Engineer: The target is 5-hydroxyisourate hydrolase: MSHVTTHVLDSVHGRPAAGLSVRLLHGDVEVATGVTDADGRVSSLGPDQLHEGTYQLVFATGAWFADRGIATFYPEVRIAFGVDGDPHYHVPLLLSPFGYSTYRGS

The starting nanobody, numbered sequentially, is: EVQLVESGGGLVQPGRSLTLSCAASGSTFSFYLDGWYRQAPGKQRELVAAIVRDITIYADSVKGRFTISRDNAKNSIYLQMNSLRPEDTALYYCAREDLSSGAEIYWGQGTQVTVSS

Predicted structure:
């Protein structure tokens, strides 16, 4: 299991967002890519341990909605987060065409 | 070790109600995404409802009929199922996704709900 994982839910229809492309960036450099599985998860997204620093997850939401014939405000969603010594970073996305939420526990 | 135990399933007639309960044990209280999933024979497991903080999410097929809730003091998750239909027949699982560190998702063993006349 990679140091970073994600879980994408389609919050309008109450289902996993399967087949959604995700990129992991360190600065402007792409570290890894993945695609959400049938449960809306990516569990293999880069190495088991990342160097400390600022990373982004980039969710290809525009393409995902377009393949389903749904208009969206979001060509993509970018979530920046800091890696600073935790054993794992889970970055979830609750996704709708005109809104999204992400969250982290302390 | 977190364990999740579902209860409240059974055989009911169409149009009736059931309440499912999921008791969590062995975990520290953390920040969780909790959900109910179901799997009918020969079908893929599907999300039924999810709750995180004050946000609830429902599958289209259950909106207006089912309600998810959580009691943090009892470390329990509930699914109120009203106006049950034969197509709601499935094995119902609760799931708990830890959103702090750790990335663990915990599953119960499931409770059967059968809706038939």
């Amino acid at each position: 299991m990679s140091h970073v994982t994600t879980h994408v839910l389609d919050s309008v229809h109450g289902r996993p967002a399967a087949g959604l492309s995700v990129r992991l960036l360190h600065g402007d450099v792409e570290v890894a890519t993945g695609v959400t599985d049938a449960d809306g998860r990516v569990s293999s997204l880069g190495p088991d341990q990342l160097h400390e620093g600022t990373y982004q997850l980039v969710f290809a939401t525009g393409a995902w909605f377009a393949d389903r014939g749904i208009a969206t405000f979001y060509p993509e969603v970018r979530i920046a987060f800091g890696v600073d010594g935790d054993p794992h970073y889970h970055v979830p996305l609750l996704l709708s065409p005109f809104g999204y939420s992400t969250y982290r526990g302390s | 070790e977190v364990q999740l135990v579902e209860s409240g399933g059974g055989l009911v007639q169409p149009g009736r109600s059931l309440t499912l309960s999921c008791a969590a044990s062995g975990s520290t209280f953390s920040f969780y995404l909790d959900g109910w999933y179901r799997q009918a024979p020969g079908k893929q497991r599907e999300l039924v409802a999810a709750i995180v903080r004050d946000i609830t999410i429902y599958a289209d097929s259950v909106k207006g009929r089912f309600t998810i809730s959580r009691d943090n003091a009892k470390n329990s998750i509930y699914l109120q199922m009203n106006s049950l239909r034969p197509e709601d027949t499935a094995l119902y699982y609760c799931a708990r996704e830890d959103l702090s560190s750790g990335a663990e998702i915990y599953w119960g063993q499931g409770t059967q709900v059968t809706v038939s006349s």

Analyst: All structures and binding outcomes here are computed predictions, not measurements.

Engineer: Tell me whether V52F, in the binder's CDR2, hurts or helps binding.

Analyst: It is predicted to hurt badly. The valine rests against target Y103, whereas the phenylalanine design has no reliable bound arrangement. The ring may be too large for the available space.

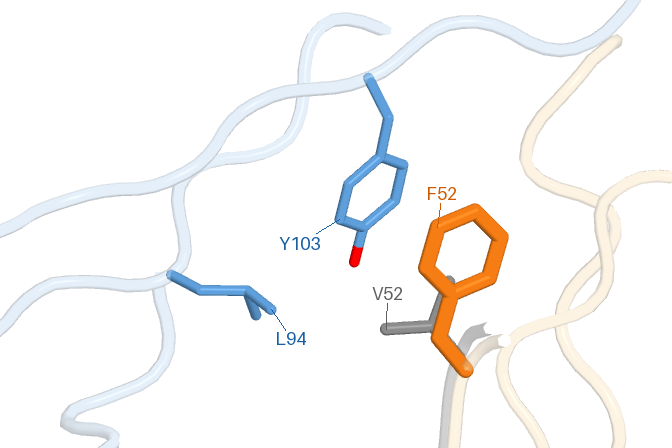
V52F near target L94 and Y103, with the old side chain gray, the new one orange and target residues blue. Each close-up shows one of several predicted models, with close polar atoms joined by dashes; the text follows the consensus of the predictions, so the two can differ.

Engineer: Explain what E97T, in CDR3, does to binding.

Analyst: It severely impairs predicted binding. The glutamate hydrogen-bonds to target H7 and H90 and forms a salt bridge with target R41. Threonine, shorter and uncharged, probably cannot span that network, and the design finds no convincing position on the target.

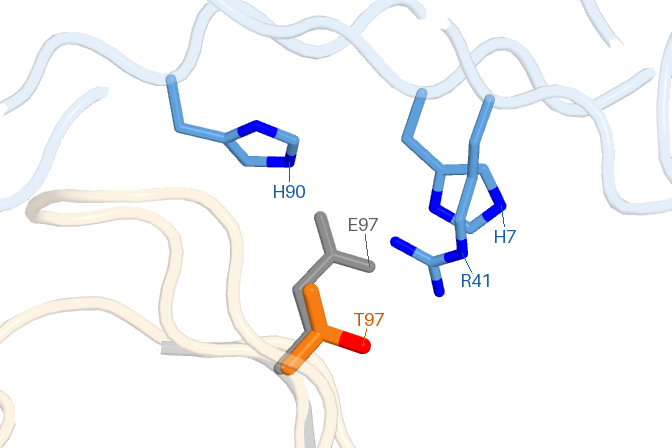
E97T laid onto the earlier design's pose, with target H7, R41 and H90.

Engineer: Does L99W, also in CDR3, show enhanced affinity over the best design so far?

Analyst: Yes, predicted affinity is greatly enhanced, and this becomes the best design so far. Leucine touches target P92 and Y103 and shares a backbone hydrogen bond with target G105. Tryptophan keeps all that, adds packing against target H90 and L94, and hydrogen-bonds to that histidine. Its broad ring plausibly fills a surface that leucine only partly covers. Elsewhere, binder I57 and I105 gain contacts with target G14 and R41, respectively, while binder F31 and V52 lose theirs with target R104 and Y103.

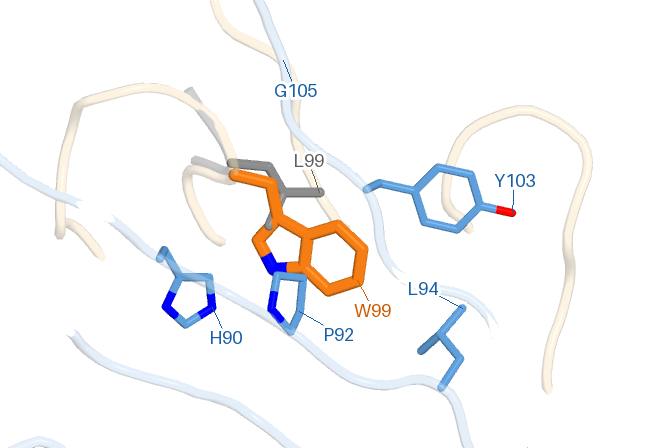
L99W with target H90, P92, L94, Y103 and G105.

Engineer: With the tryptophan carried forward, does W99I make a better binder?

Analyst: No, a far worse one is predicted. Of the tryptophan's partners, isoleucine keeps only target Y103, losing even the backbone bond to target G105. Binder F31 and I55 also leave that tyrosine, and new contacts from binder V52 and R53 apparently do not compensate. Size and shape seem to matter here beyond hydrophobicity, and the tryptophan stays.

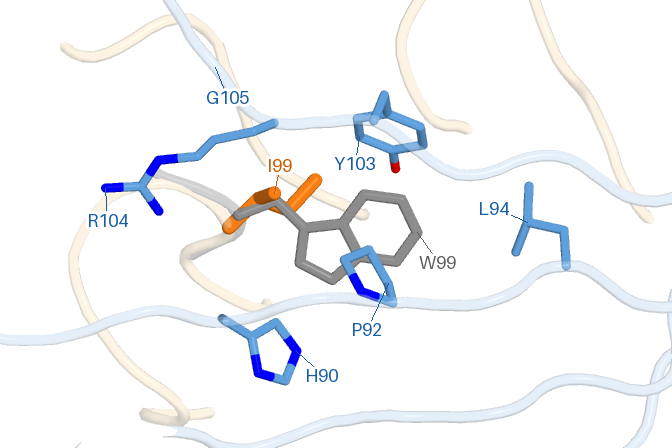
W99I with target H90, P92, L94, Y103, R104 and G105.

Engineer: Is the Y58S design, changed in CDR2, going to bind worse?

Analyst: No, it is expected to bind about equally, and it is not kept. The tyrosine's backbone hydrogen-bonds to the backbone of target G14, while serine only grazes target H13 and G14. Neither the ring nor that bond appears essential.

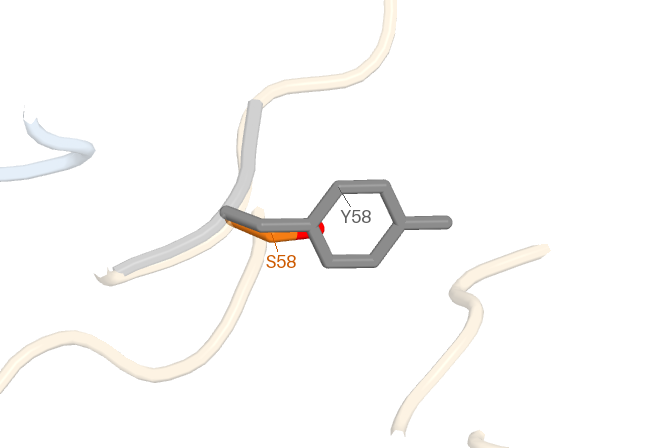
Y58S, with no target residue close enough to be drawn.

Engineer: Could Y58F weaken the interaction?

Analyst: Unlikely; predicted binding stays similar. Phenylalanine drops the hydroxyl but preserves the backbone bond to target G14. As with serine, this suggests that the side chain contributes little to the interface. The binder keeps Y58.

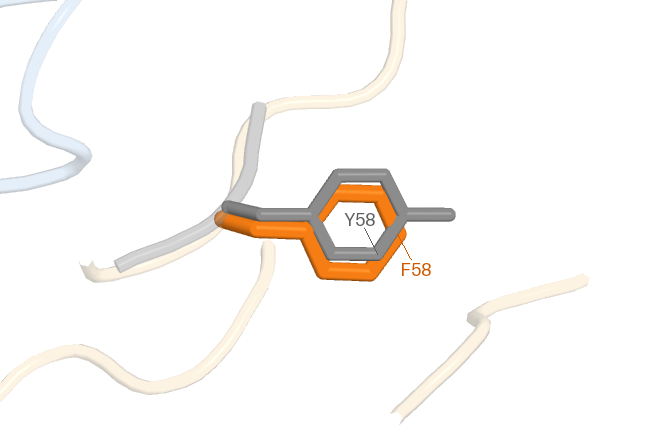
Y58F, with no target residue within drawing distance.

Engineer: Does S100D, in CDR3, hurt or help?

Analyst: Neither, by prediction. Like serine, aspartate touches target G105 and makes a backbone hydrogen bond to target R104. It adds hydrogen bonds to target S106, and binder A103 gains contact with target H90. The cost of pulling water away from a charged group may offset those additions. The mutation is not adopted.

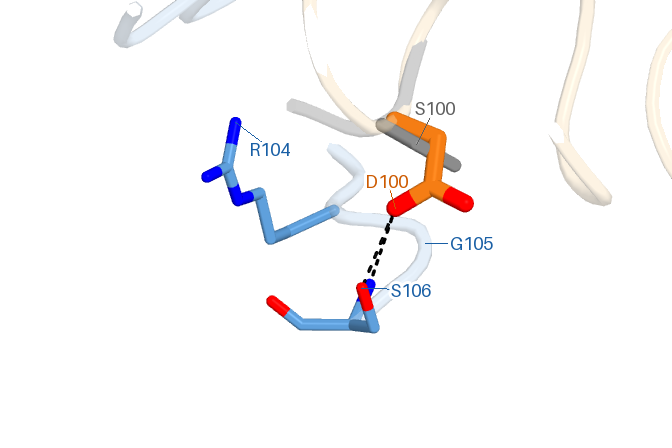
S100D with target R104, G105 and S106.

Engineer: What does I55L, in CDR2, do to binding?

Analyst: It leaves computed binding about unchanged. Isoleucine lies against target L94 and Y103, and leucine holds only the first. Binder W99 and F31 still cover the tyrosine, which may make the loss tolerable. Isoleucine remains.

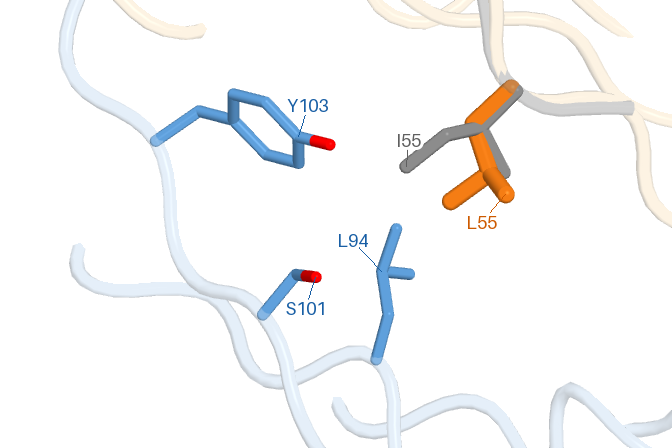
I55L with target L94, S101 and Y103.

Engineer: Does F31I, in CDR1, enhance affinity over the best design so far?

Analyst: No, predicted affinity is comparable. Phenylalanine meets target Y103 and G105, while isoleucine reaches only the glycine. Binder L33 meanwhile picks up target L9, so the changes may balance, or the ring may add little. The binder retains F31.

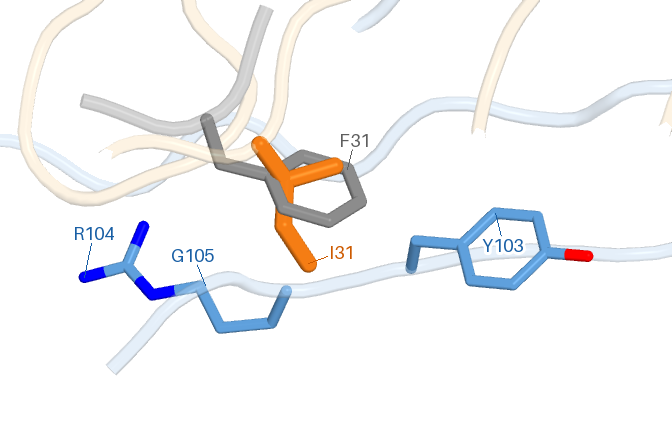
F31I with target Y103, R104 and G105.

Engineer: Does R53G, in CDR2, make this a better binder?

Analyst: No, it is modelled as much worse and is dropped. Arginine leans on target Y103, but glycine makes no consistent target contact. Binder Y58 also loses its backbone bond to target G14, although Y58S suggests that this alone costs little. Removing the side chain may both sacrifice packing and loosen the loop.

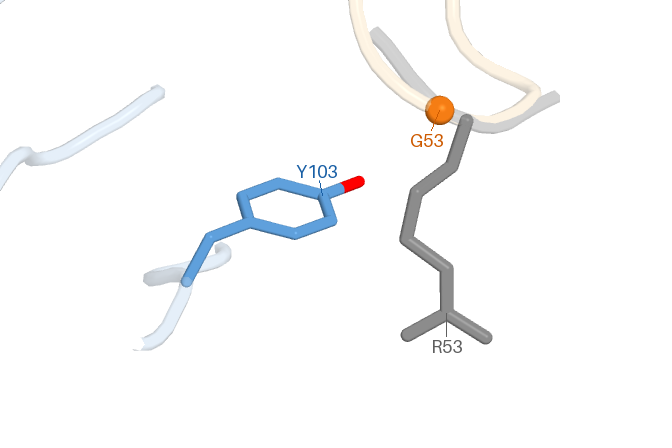
R53G with target Y103.

Engineer: Is the V52Y design going to bind worse?

Analyst: Yes, far worse in the prediction, with no dependable bound structure. In the best design so far, this CDR2 valine only brushes target L94. Yet tyrosine fares as poorly as phenylalanine does in the starting design, which suggests a tight space. Little contact need not mean room to grow. Valine stays.

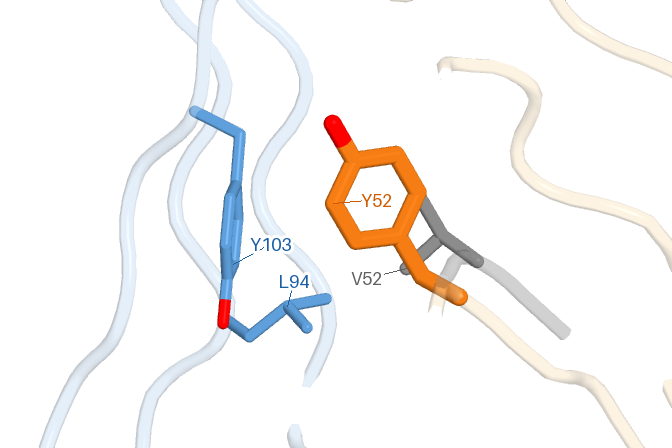
V52Y with target L94 and Y103.

Engineer: Could A103G, in CDR3, weaken the interaction?

Analyst: Unlikely; it is predicted to strengthen it, making L99W+A103G the best design so far. Alanine touches target M1 and H88, while glycine merely skims target H90. However, nearby binder S101 gains backbone hydrogen bonds with target H90 and R104. Glycine's conformational freedom may let the loop settle where its backbone pairs better with the target.

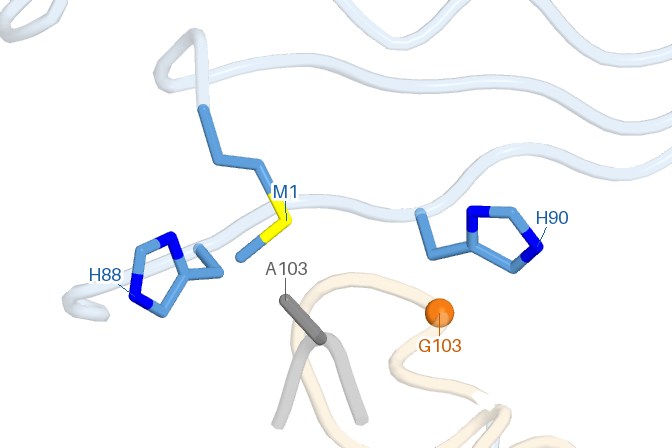
A103G with target M1, H88 and H90.

Engineer: On that design, tell me whether R53A hurts or helps.

Analyst: Neither is predicted, so arginine stays. Alanine still contacts target Y103, implying that the long, charged side chain is unnecessary. The contrast with glycine suggests that a methyl group is enough to maintain packing or loop shape, although R53G lacks A103G, so the comparison is imperfect.

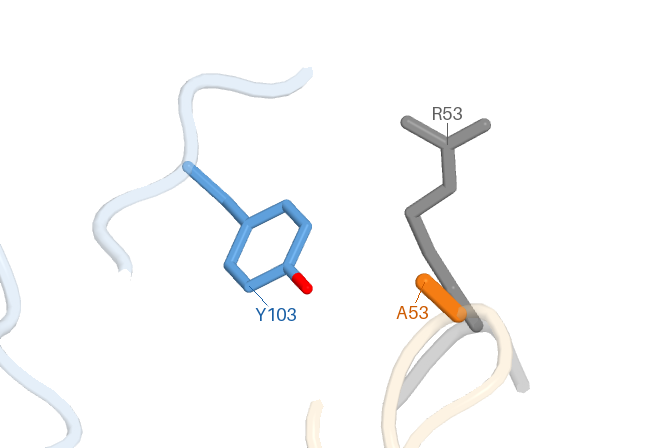
R53A with target Y103.

Engineer: Explain what E97A does to binding.

Analyst: It sharply impairs modelled binding and is discarded. Alanine can supply neither the hydrogen bonds to target H7 and H90 nor the salt bridge to target R41, and no trustworthy complex emerges. Together with threonine, this points to the glutamate as an anchor.

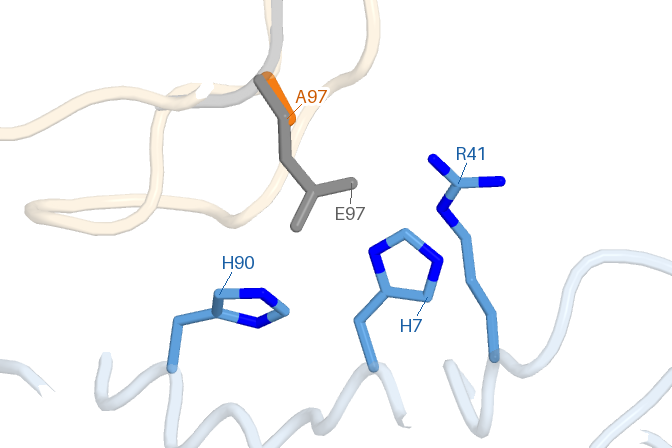
E97A laid onto the earlier design's pose, with target H7, R41 and H90.

Engineer: Does R53Y show enhanced affinity over the best design so far?

Analyst: No, computed affinity is comparable, and it is not carried forward. Tyrosine sits against target Y103, as arginine and alanine do. With such different residues performing alike, having a side chain here seems to matter more than its chemistry.

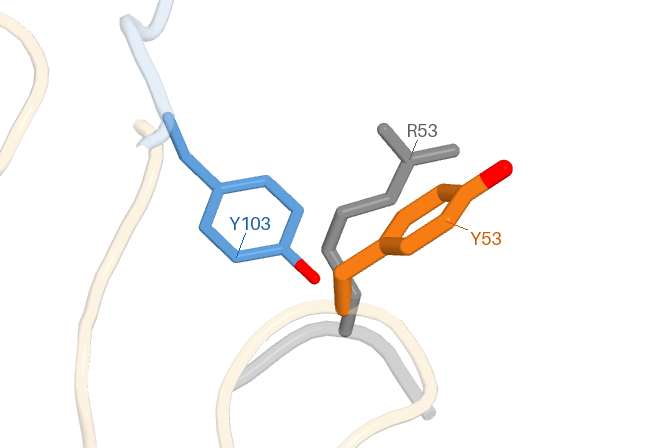
R53Y with target Y103.

Engineer: Does E97R make a better binder?

Analyst: No, a much worse one is expected, with no credible placement on the target. Glutamate's negative charge complements target R41 while it bonds to target H7 and H90. Arginine would bring bulk and like-charge repulsion, but the neutral replacements fare badly too, so losing the carboxylate is the likely common cause. Glutamate stays.

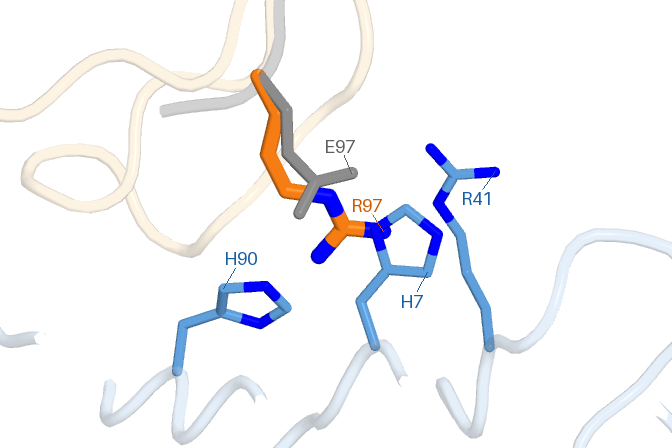
E97R laid onto the earlier design's pose, with target H7, R41 and H90.

Engineer: Is the design with S101M in CDR3 going to bind worse?

Analyst: No, about equally, according to the prediction. Methionine preserves serine's backbone bond with target H90, loses the one to target R104, and spreads over target D86, P87, H88 and R104. That largely polar patch may offer a hydrophobic side chain little reward. Serine is retained.

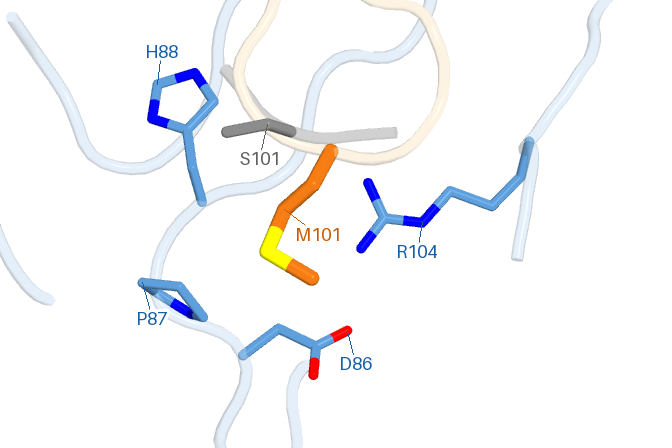
S101M with target D86, P87, H88 and R104.

Engineer: Could S100P weaken the interaction?

Analyst: Yes, it is predicted to weaken it greatly. Serine rests on target G105, while proline scarcely reaches target G105 and S106. Neighboring binder W99 loses its backbone bond to target G105. Farther away, binder D60 loses its backbone bond to target H13, and binder I55 leaves target Y103. Proline's rigid ring probably distorts CDR3 and shifts the whole binder, and the mutation is dropped.

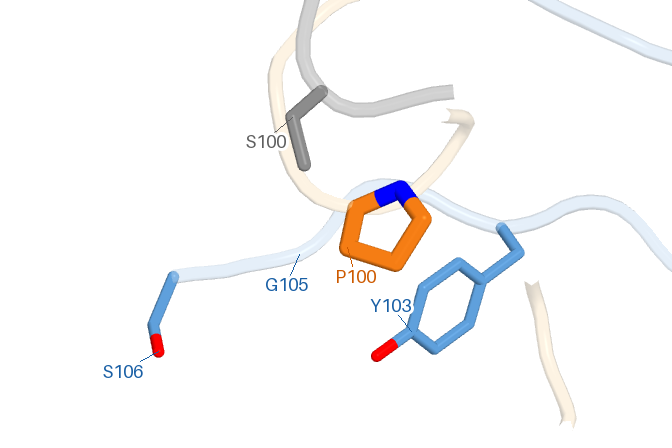
S100P with target Y103, G105 and S106.

Engineer: Does I57L, in CDR2, hurt or help?

Analyst: Neither; predicted binding is about the same. Isoleucine contacts target S11, G14 and L94, whereas leucine contacts target L9 and S11. This looks like an even exchange of hydrophobic packing, and isoleucine stays.

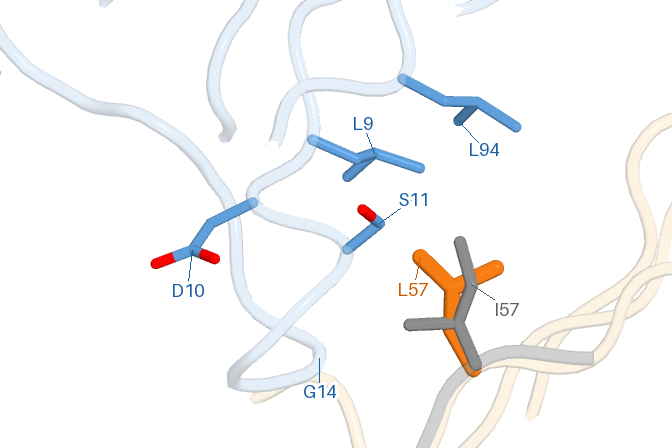
I57L with target L9, D10, S11, G14 and L94.

Engineer: Which design is best overall?

Analyst: L99W+A103G, which is predicted to bind far better than the start and has a confidently modelled interface. Its sequence is: EVQLVESGGGLVQPGRSLTLSCAASGSTFSFYLDGWYRQAPGKQRELVAAIVRDITIYADSVKGRFTISRDNAKNSIYLQMNSLRPEDTALYYCAREDWSSGGEIYWGQGTQVTVSS

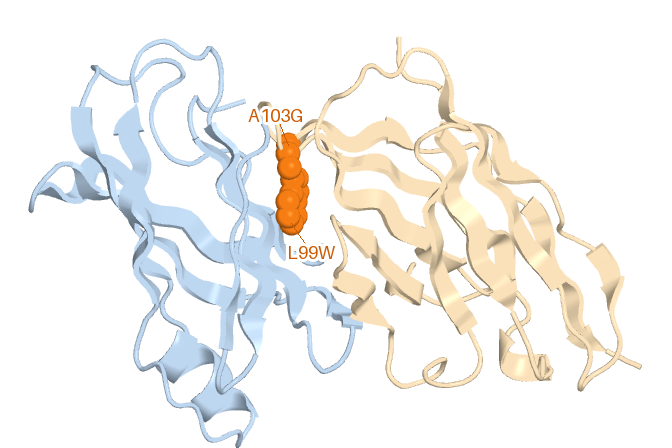
The final complex, with the target pale blue, the binder pale orange and the L99W+A103G changes as orange spheres.

Engineer: What does this target want from a binder?

Analyst: The predictions favor two anchors in CDR3. One is glutamate at binder position 97, facing target H7, H90 and R41. The other is tryptophan at 99, covering target H90, P92, L94 and Y103 while its backbone bonds to target G105. Its hydrogen bond to target H90 is absent from the final model, so broad packing is the likelier benefit. Glycine at binder position 103 is also favored, apparently because it helps the loop form backbone bonds.

Around these anchors, binder positions 31, 55 and 57 accept the hydrophobic swaps tried, 58 tolerates serine or phenylalanine, and extra contacts at 100 or 101 bring no predicted gain. Framework residues D60 and K63 hydrogen-bond to target H13 and V12, respectively, though no mutation tests their importance.

In the binder, the predictions argue against replacing E97, shrinking W99, putting a large aromatic ring at 52, stripping 53 down to glycine, or placing proline at 100.